# Nanobody designs against the FAD assembly factor SdhE

Target, SdhE from Gammaproteobacteria: MSQDKYDLRKIKWRSRRGMRELDQLCDNYLENYFEKAPDEEKDLYLSLLDMQDPELYALLMHKAPYPNEAIKALVLKMNPHLLED

Starting nanobody, numbered sequentially along the chain: QVQLQESGGGLVQAGGSLRLSCAASGNTYYLIAMGWYRQAPGKERELVASISIVGSTDYADSVKGRFTISRDNAKNTVYLQMNSLKPEDTAVYYCAAGTTALRRRAGGASEGDVYWGQGTQVTVSS

All structures and changes in binding described here are computed predictions, not measurements.

## G98S

In terms of predicted binding, G98S is a step backward from the starting design. G98, in the binder's CDR3, has no stable contact with the target, and the variant cannot be placed with confidence. No direct contact explains the loss, though the loop may need glycine's flexibility. The starting sequence remains the working design.

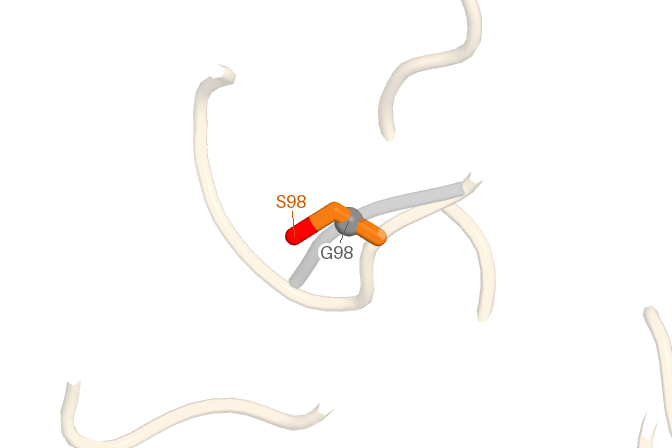
G98S, with no target residue close enough to draw; close-ups show old side chains in gray, new ones in orange and target residues in blue. Here and below, any dashes link polar atoms that lie close in one sampled model; the text follows the consensus of the predictions, so the two can differ.

## S56Y

With S56Y in CDR2, the modelled hold on the target is neither tighter nor looser. The ring packs against target P54 and E55, but binder residues 56 and 52 both lose their hydrogen bonds to E55. The effects may offset each other, and the change is not kept.

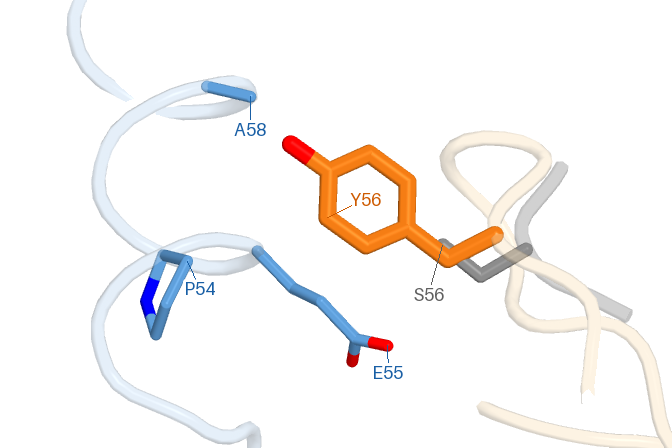
S56Y with target P54, E55 and A58.

## I32M

The predicted interaction suffers with I32M. In CDR1, I32 rests against target S47, D50 and M51, whereas the methionine variant has no reliable placement. A longer, more flexible chain may fit this spot less well than branched isoleucine, which stays.

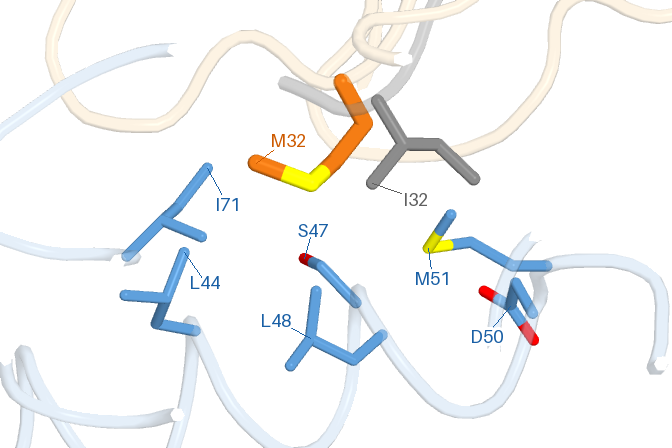
I32M with target L44, S47, L48, D50, M51 and I71.

## Y29F + T100S

Y29F + T100S is a setback for predicted binding. Y29 in CDR1 lies against target E40, L44 and A70, and T100 in CDR3 against target D50. The variant, short of a hydroxyl at one site and a methyl at the other, has no clear binding position. Either change could be responsible, and both are dropped.

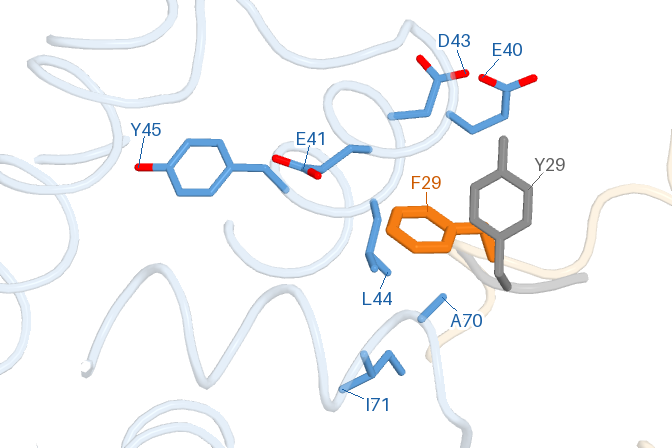
Y29F, overlaid on the earlier pose, with target residues including E40, L44 and A70.

## Y29D

Y29D tightens the binder's predicted hold. Residue 29 gives up target E40 and L44, keeps A70, and now meets target N68 through packing and a backbone hydrogen bond. Binder Y30 gains a hydrogen bond to the backbone of target E40, while binder S52 loses its bond to target E55. The gain may reflect how CDR1 settles more than the new charge. Y29D enters the working design.

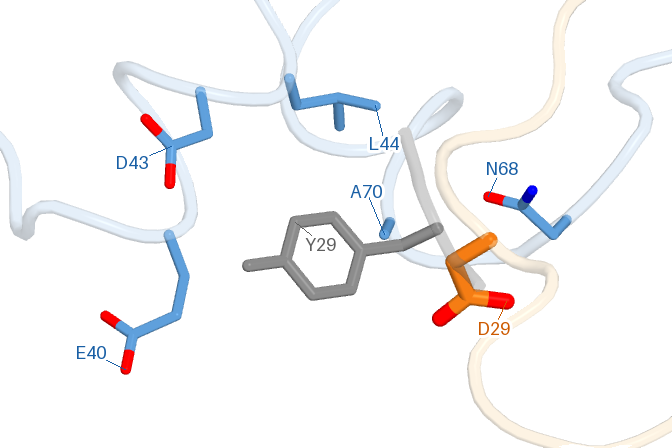
Y29D with target E40, D43, L44, N68 and A70.

## A101R

The computed interaction benefits from A101R in CDR3. Alanine only grazes target D50 and Q52, while arginine packs against Q52, and binder Y30 regains a backbone hydrogen bond to target S47. Longer reach probably helps, and a positive charge may suit this acidic region, although no salt bridge appears. A101R is carried forward.

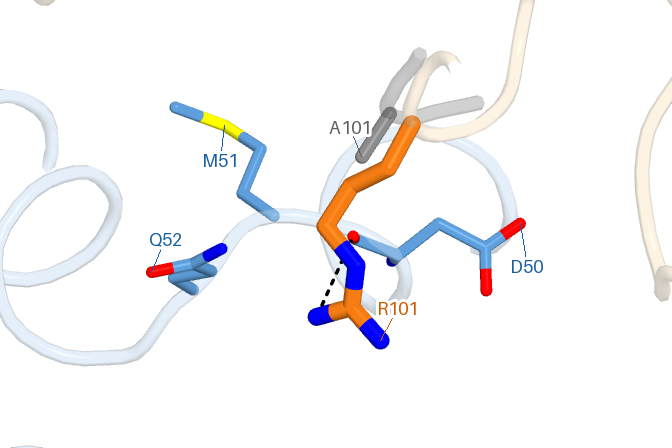
A101R with target D50, M51 and Q52.

## I32V

For predicted binding, I32V is a large step backward. Valine keeps isoleucine's branching but is one carbon smaller, and the variant's position on the target becomes uncertain. Together with I32M, this suggests that the spot formed by target S47, D50 and M51 is selective for both size and shape. I32 is retained.

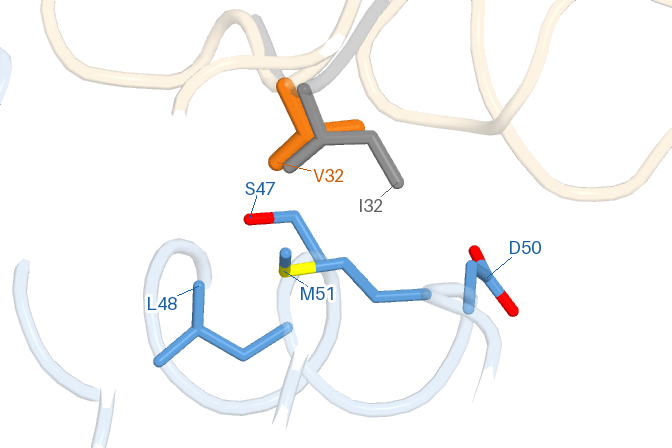
I32V with target S47, L48, D50 and M51.

## S52G + T99D

S52G + T99D loosens the modelled hold. In CDR2, binder residue 52 only brushes target E55 before and after. In CDR3, residue 99 goes from slight contact with target S47 and D50 to a backbone hydrogen bond with S47. These contacts do not explain the loss. Added negative charge near D50 or a floppier CDR2 could contribute, and neither change is kept.

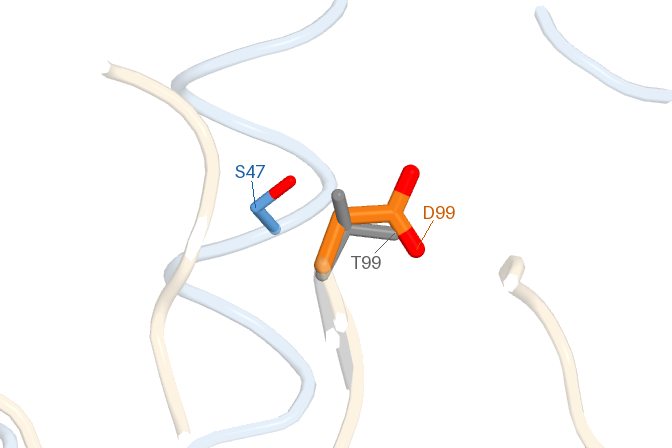
T99D with target S47.

## Y30R + I32Q

The predicted interaction suffers heavily with Y30R + I32Q, and no dependable pose emerges. Binder Y30 lies along target E40, D43 and L44, with hydrogen bonds to E40 and S47, while I32 supplies nonpolar contact with target M51. Both CDR1 sites become more polar at once, so their effects cannot be separated here. The pair is discarded.

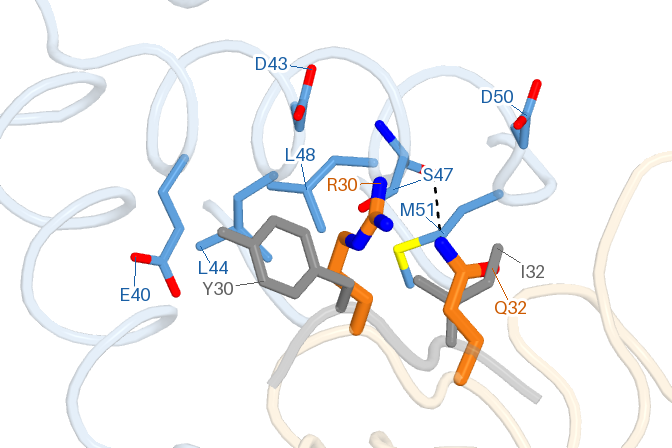
Y30R + I32Q with target residues including E40, L44, S47 and M51.

## S56Y with D29 and R101

On the updated working design, S56Y is neither a gain nor a loss in predicted binding. It again exchanges serine's hydrogen bond to target E55 for ring contact with target P54 and E55, apparently an even trade. Serine stays.

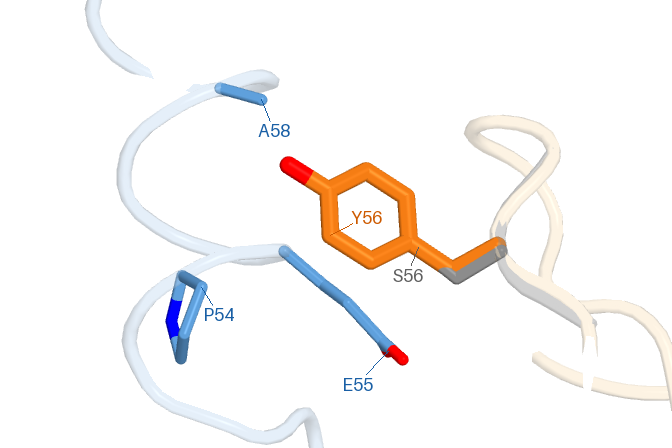
S56Y with target P54, E55 and A58.

## I53M + S56R

With I53M + S56R in CDR2, the expected hold is much looser. Methionine keeps isoleucine's contacts with target M51 and P67 and also reaches L48 and I71. Arginine lies against target E55 but lacks serine's hydrogen bond. Wider contact need not mean a better fit, and the contacts do not reveal which change is costly. Both are dropped.

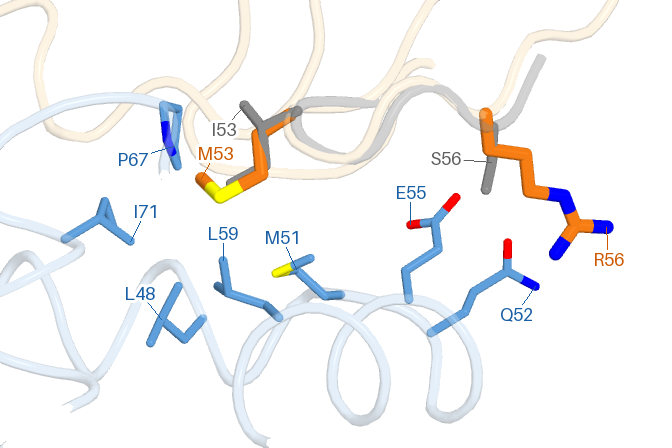
I53M + S56R with target residues including L48, M51, E55, P67 and I71.

## I32Q + S56N

The modelled interaction suffers badly with I32Q + S56N. The changes replace the isoleucine beside target M51 and the serine bonded to target E55, and the binder can no longer be positioned reliably. Earlier results make residue 32 the likelier cause, but this design does not isolate it. Neither change is adopted.

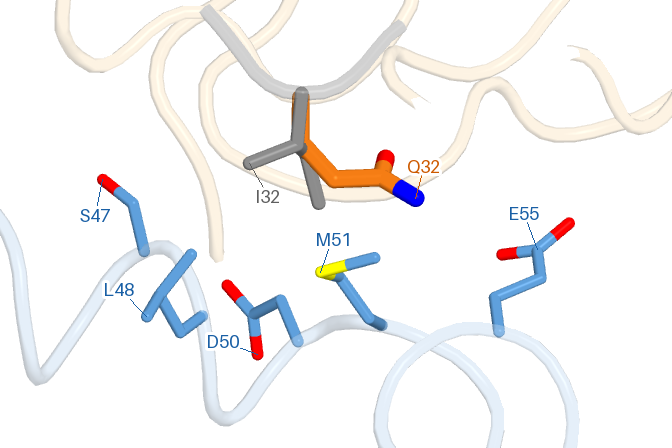
I32Q, overlaid on the earlier pose, with target S47, L48, D50, M51 and E55.

## A109R

In terms of predicted binding, A109R is level with the working design. This CDR3 position makes no lasting target contact as either residue, so the added charge has no evident partner. Binder E111 loses its contact with target R14 at no apparent cost. A109 stays.

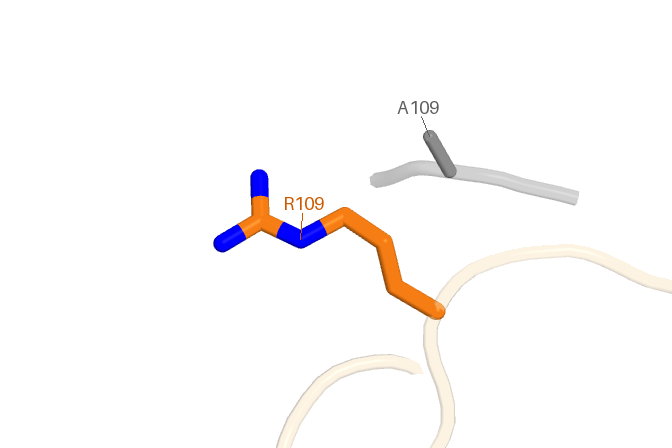
A109R, with the old binder overlaid on the new pose and no target residue close enough to draw.

## I32Q

I32Q alone greatly loosens the predicted hold, leaving no trustworthy pose. A polar amide seems a poor substitute for isoleucine's compact hydrocarbon against target S47, D50 and M51. This change is enough to account for the losses in both pairs containing it, though it does not show that Y30R or S56N is harmless. I32 remains.

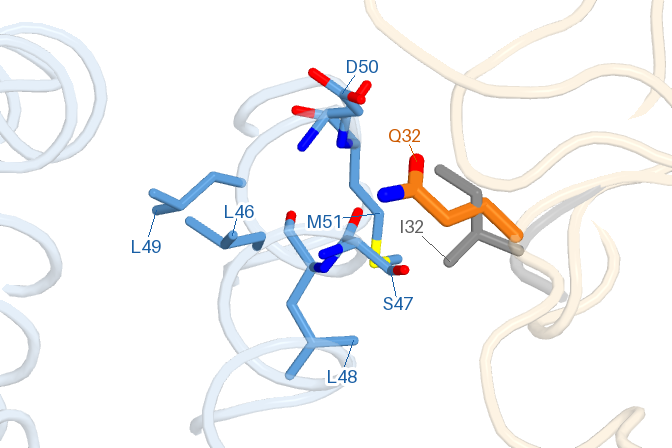
I32Q, overlaid on the earlier pose, with target residues including S47, D50 and M51.

## S52K + R101S

The computed interaction suffers sharply with S52K + R101S, and the arrangement of the complex becomes unclear. The pair puts a long lysine where serine only skims target E55, and removes the arginine that packs against target Q52. Losing that arginine plausibly matters, given its earlier benefit, but lysine could also crowd the interface. Both are set aside.

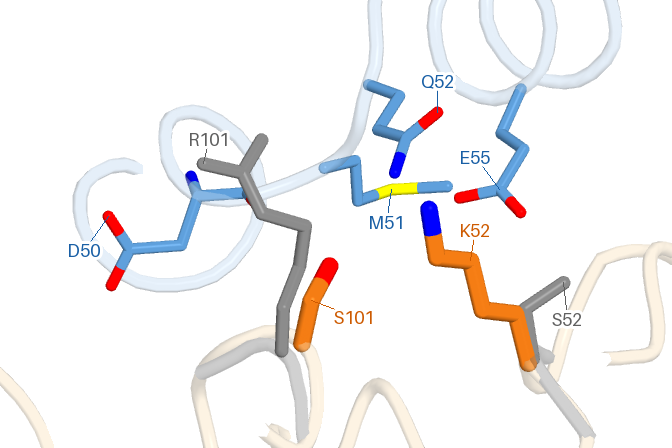
S52K + R101S, overlaid on the earlier pose, with target D50, M51, Q52 and E55.

## S56K

S56K brings neither gain nor loss in predicted binding. Lysine rests against target E55 without serine's hydrogen bond and forms no salt bridge. An opposite charge nearby does not appear to be enough, and the working design is unchanged.

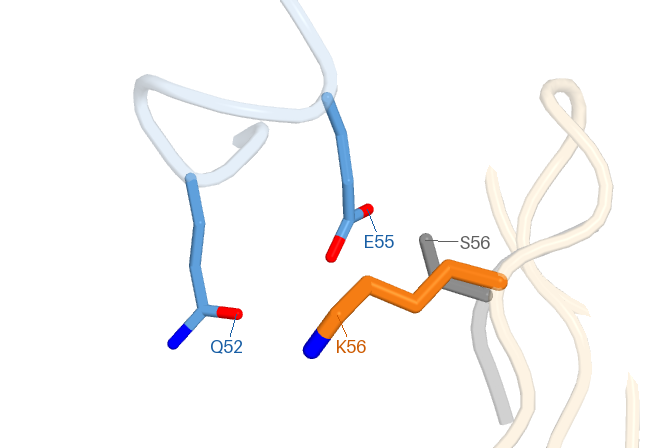
S56K with target Q52 and E55.

## T100Y

T100Y makes the modelled hold far looser. In the working design, T100 both packs against and hydrogen-bonds to target D50, whereas the tyrosine variant has no settled placement. The large ring probably cannot put its hydroxyl where threonine does and may crowd the site. T100 stays.

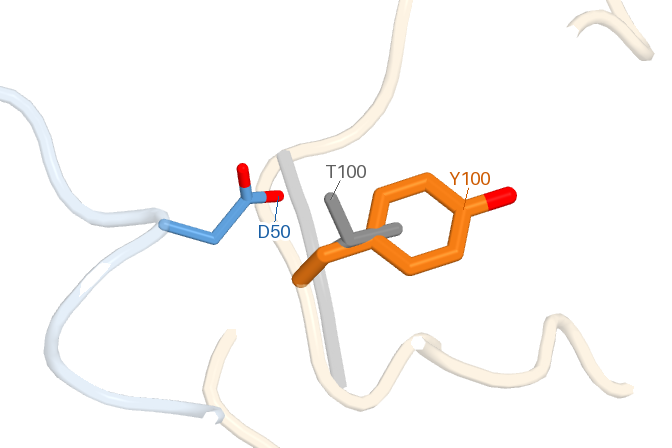
T100Y with target D50.

## Y30N + S56Y

The predicted interaction benefits from Y30N + S56Y. N30 keeps the contact with target L44 and the backbone hydrogen bond to target S47, but lets go of target E40 and D43. Y56 again trades the hydrogen bond to target E55 for packing on P54 and E55. Because S56Y alone is neutral, the gain probably comes from Y30N or from the combination, though the contacts do not explain it. Both changes join the working design.

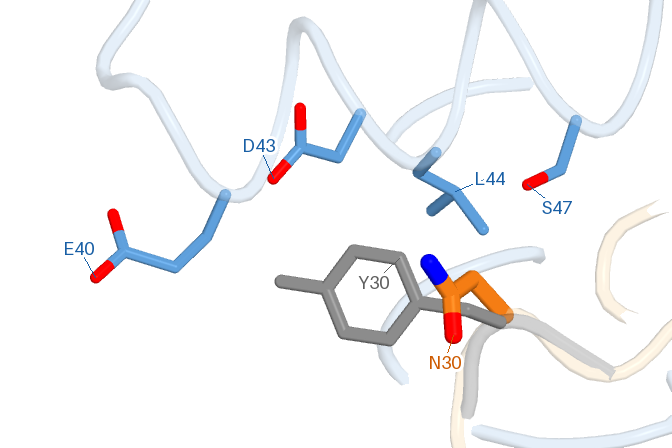
Y30N with target E40, D43, L44 and S47.

## D29Y

For predicted binding, D29Y is on a par with the working design. The restored tyrosine lies against target E40 and L44 instead of N68 and A70, yet the backbone hydrogen bond to N68 persists. That bond, absent from the starting design, may matter more than the side chain. D29 is retained.

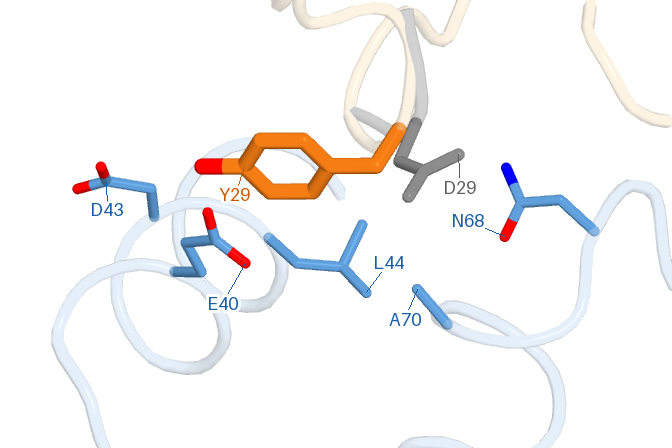
D29Y with target E40, D43, L44, N68 and A70.

## Y29D + Y30N + S56Y + A101R

The best design carries these four changes. It is predicted to bind far better than the starting nanobody, and its interface is modelled with confidence.

Final sequence: QVQLQESGGGLVQAGGSLRLSCAASGNTDNLIAMGWYRQAPGKERELVASISIVGYTDYADSVKGRFTISRDNAKNTVYLQMNSLKPEDTAVYYCAAGTTRLRRRAGGASEGDVYWGQGTQVTVSS

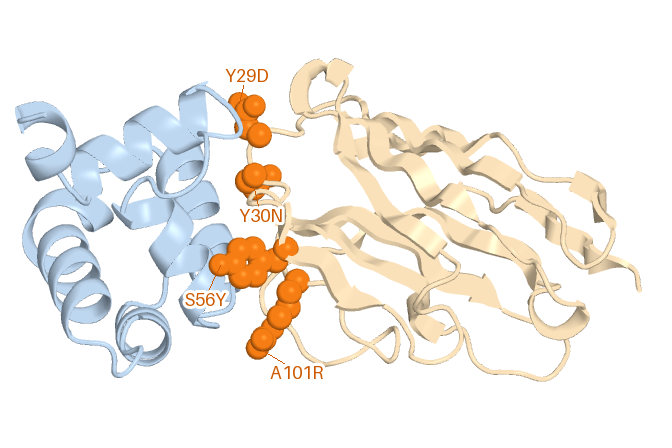
The final complex, with the target in pale blue, the binder in pale orange and side chains that differ from the start as orange spheres.

## What the predictions favor against SdhE

The predictions favor a close fit around target S47, D50 and M51. Binder position 32 prefers isoleucine over methionine, and strongly over valine or glutamine. Position 100 suits a small hydrogen-bonding threonine against D50, and arginine at 101 improves on alanine by reaching target Q52. Glycine is preferred to serine at 98.

In CDR2, nonpolar I53 and V54 cover target M51, with I53 also meeting P67 and V54 meeting E55, L59 and A64. V54 is never varied and I53 only in a pair, so their support is mainly structural. Position 56, beside target E55, accepts serine, tyrosine or lysine.

Backbone hydrogen bonds link binder 29 to target N68, and binder 30 and 99 to target S47. With the N68 bond in place, position 29 takes aspartate or tyrosine. Asparagine is favored at 30, at least alongside Y56.

The predictions argue against replacing I32, adding bulk at 100, and assuming that extra contacts or a positive charge will by themselves improve binding to this acidic surface.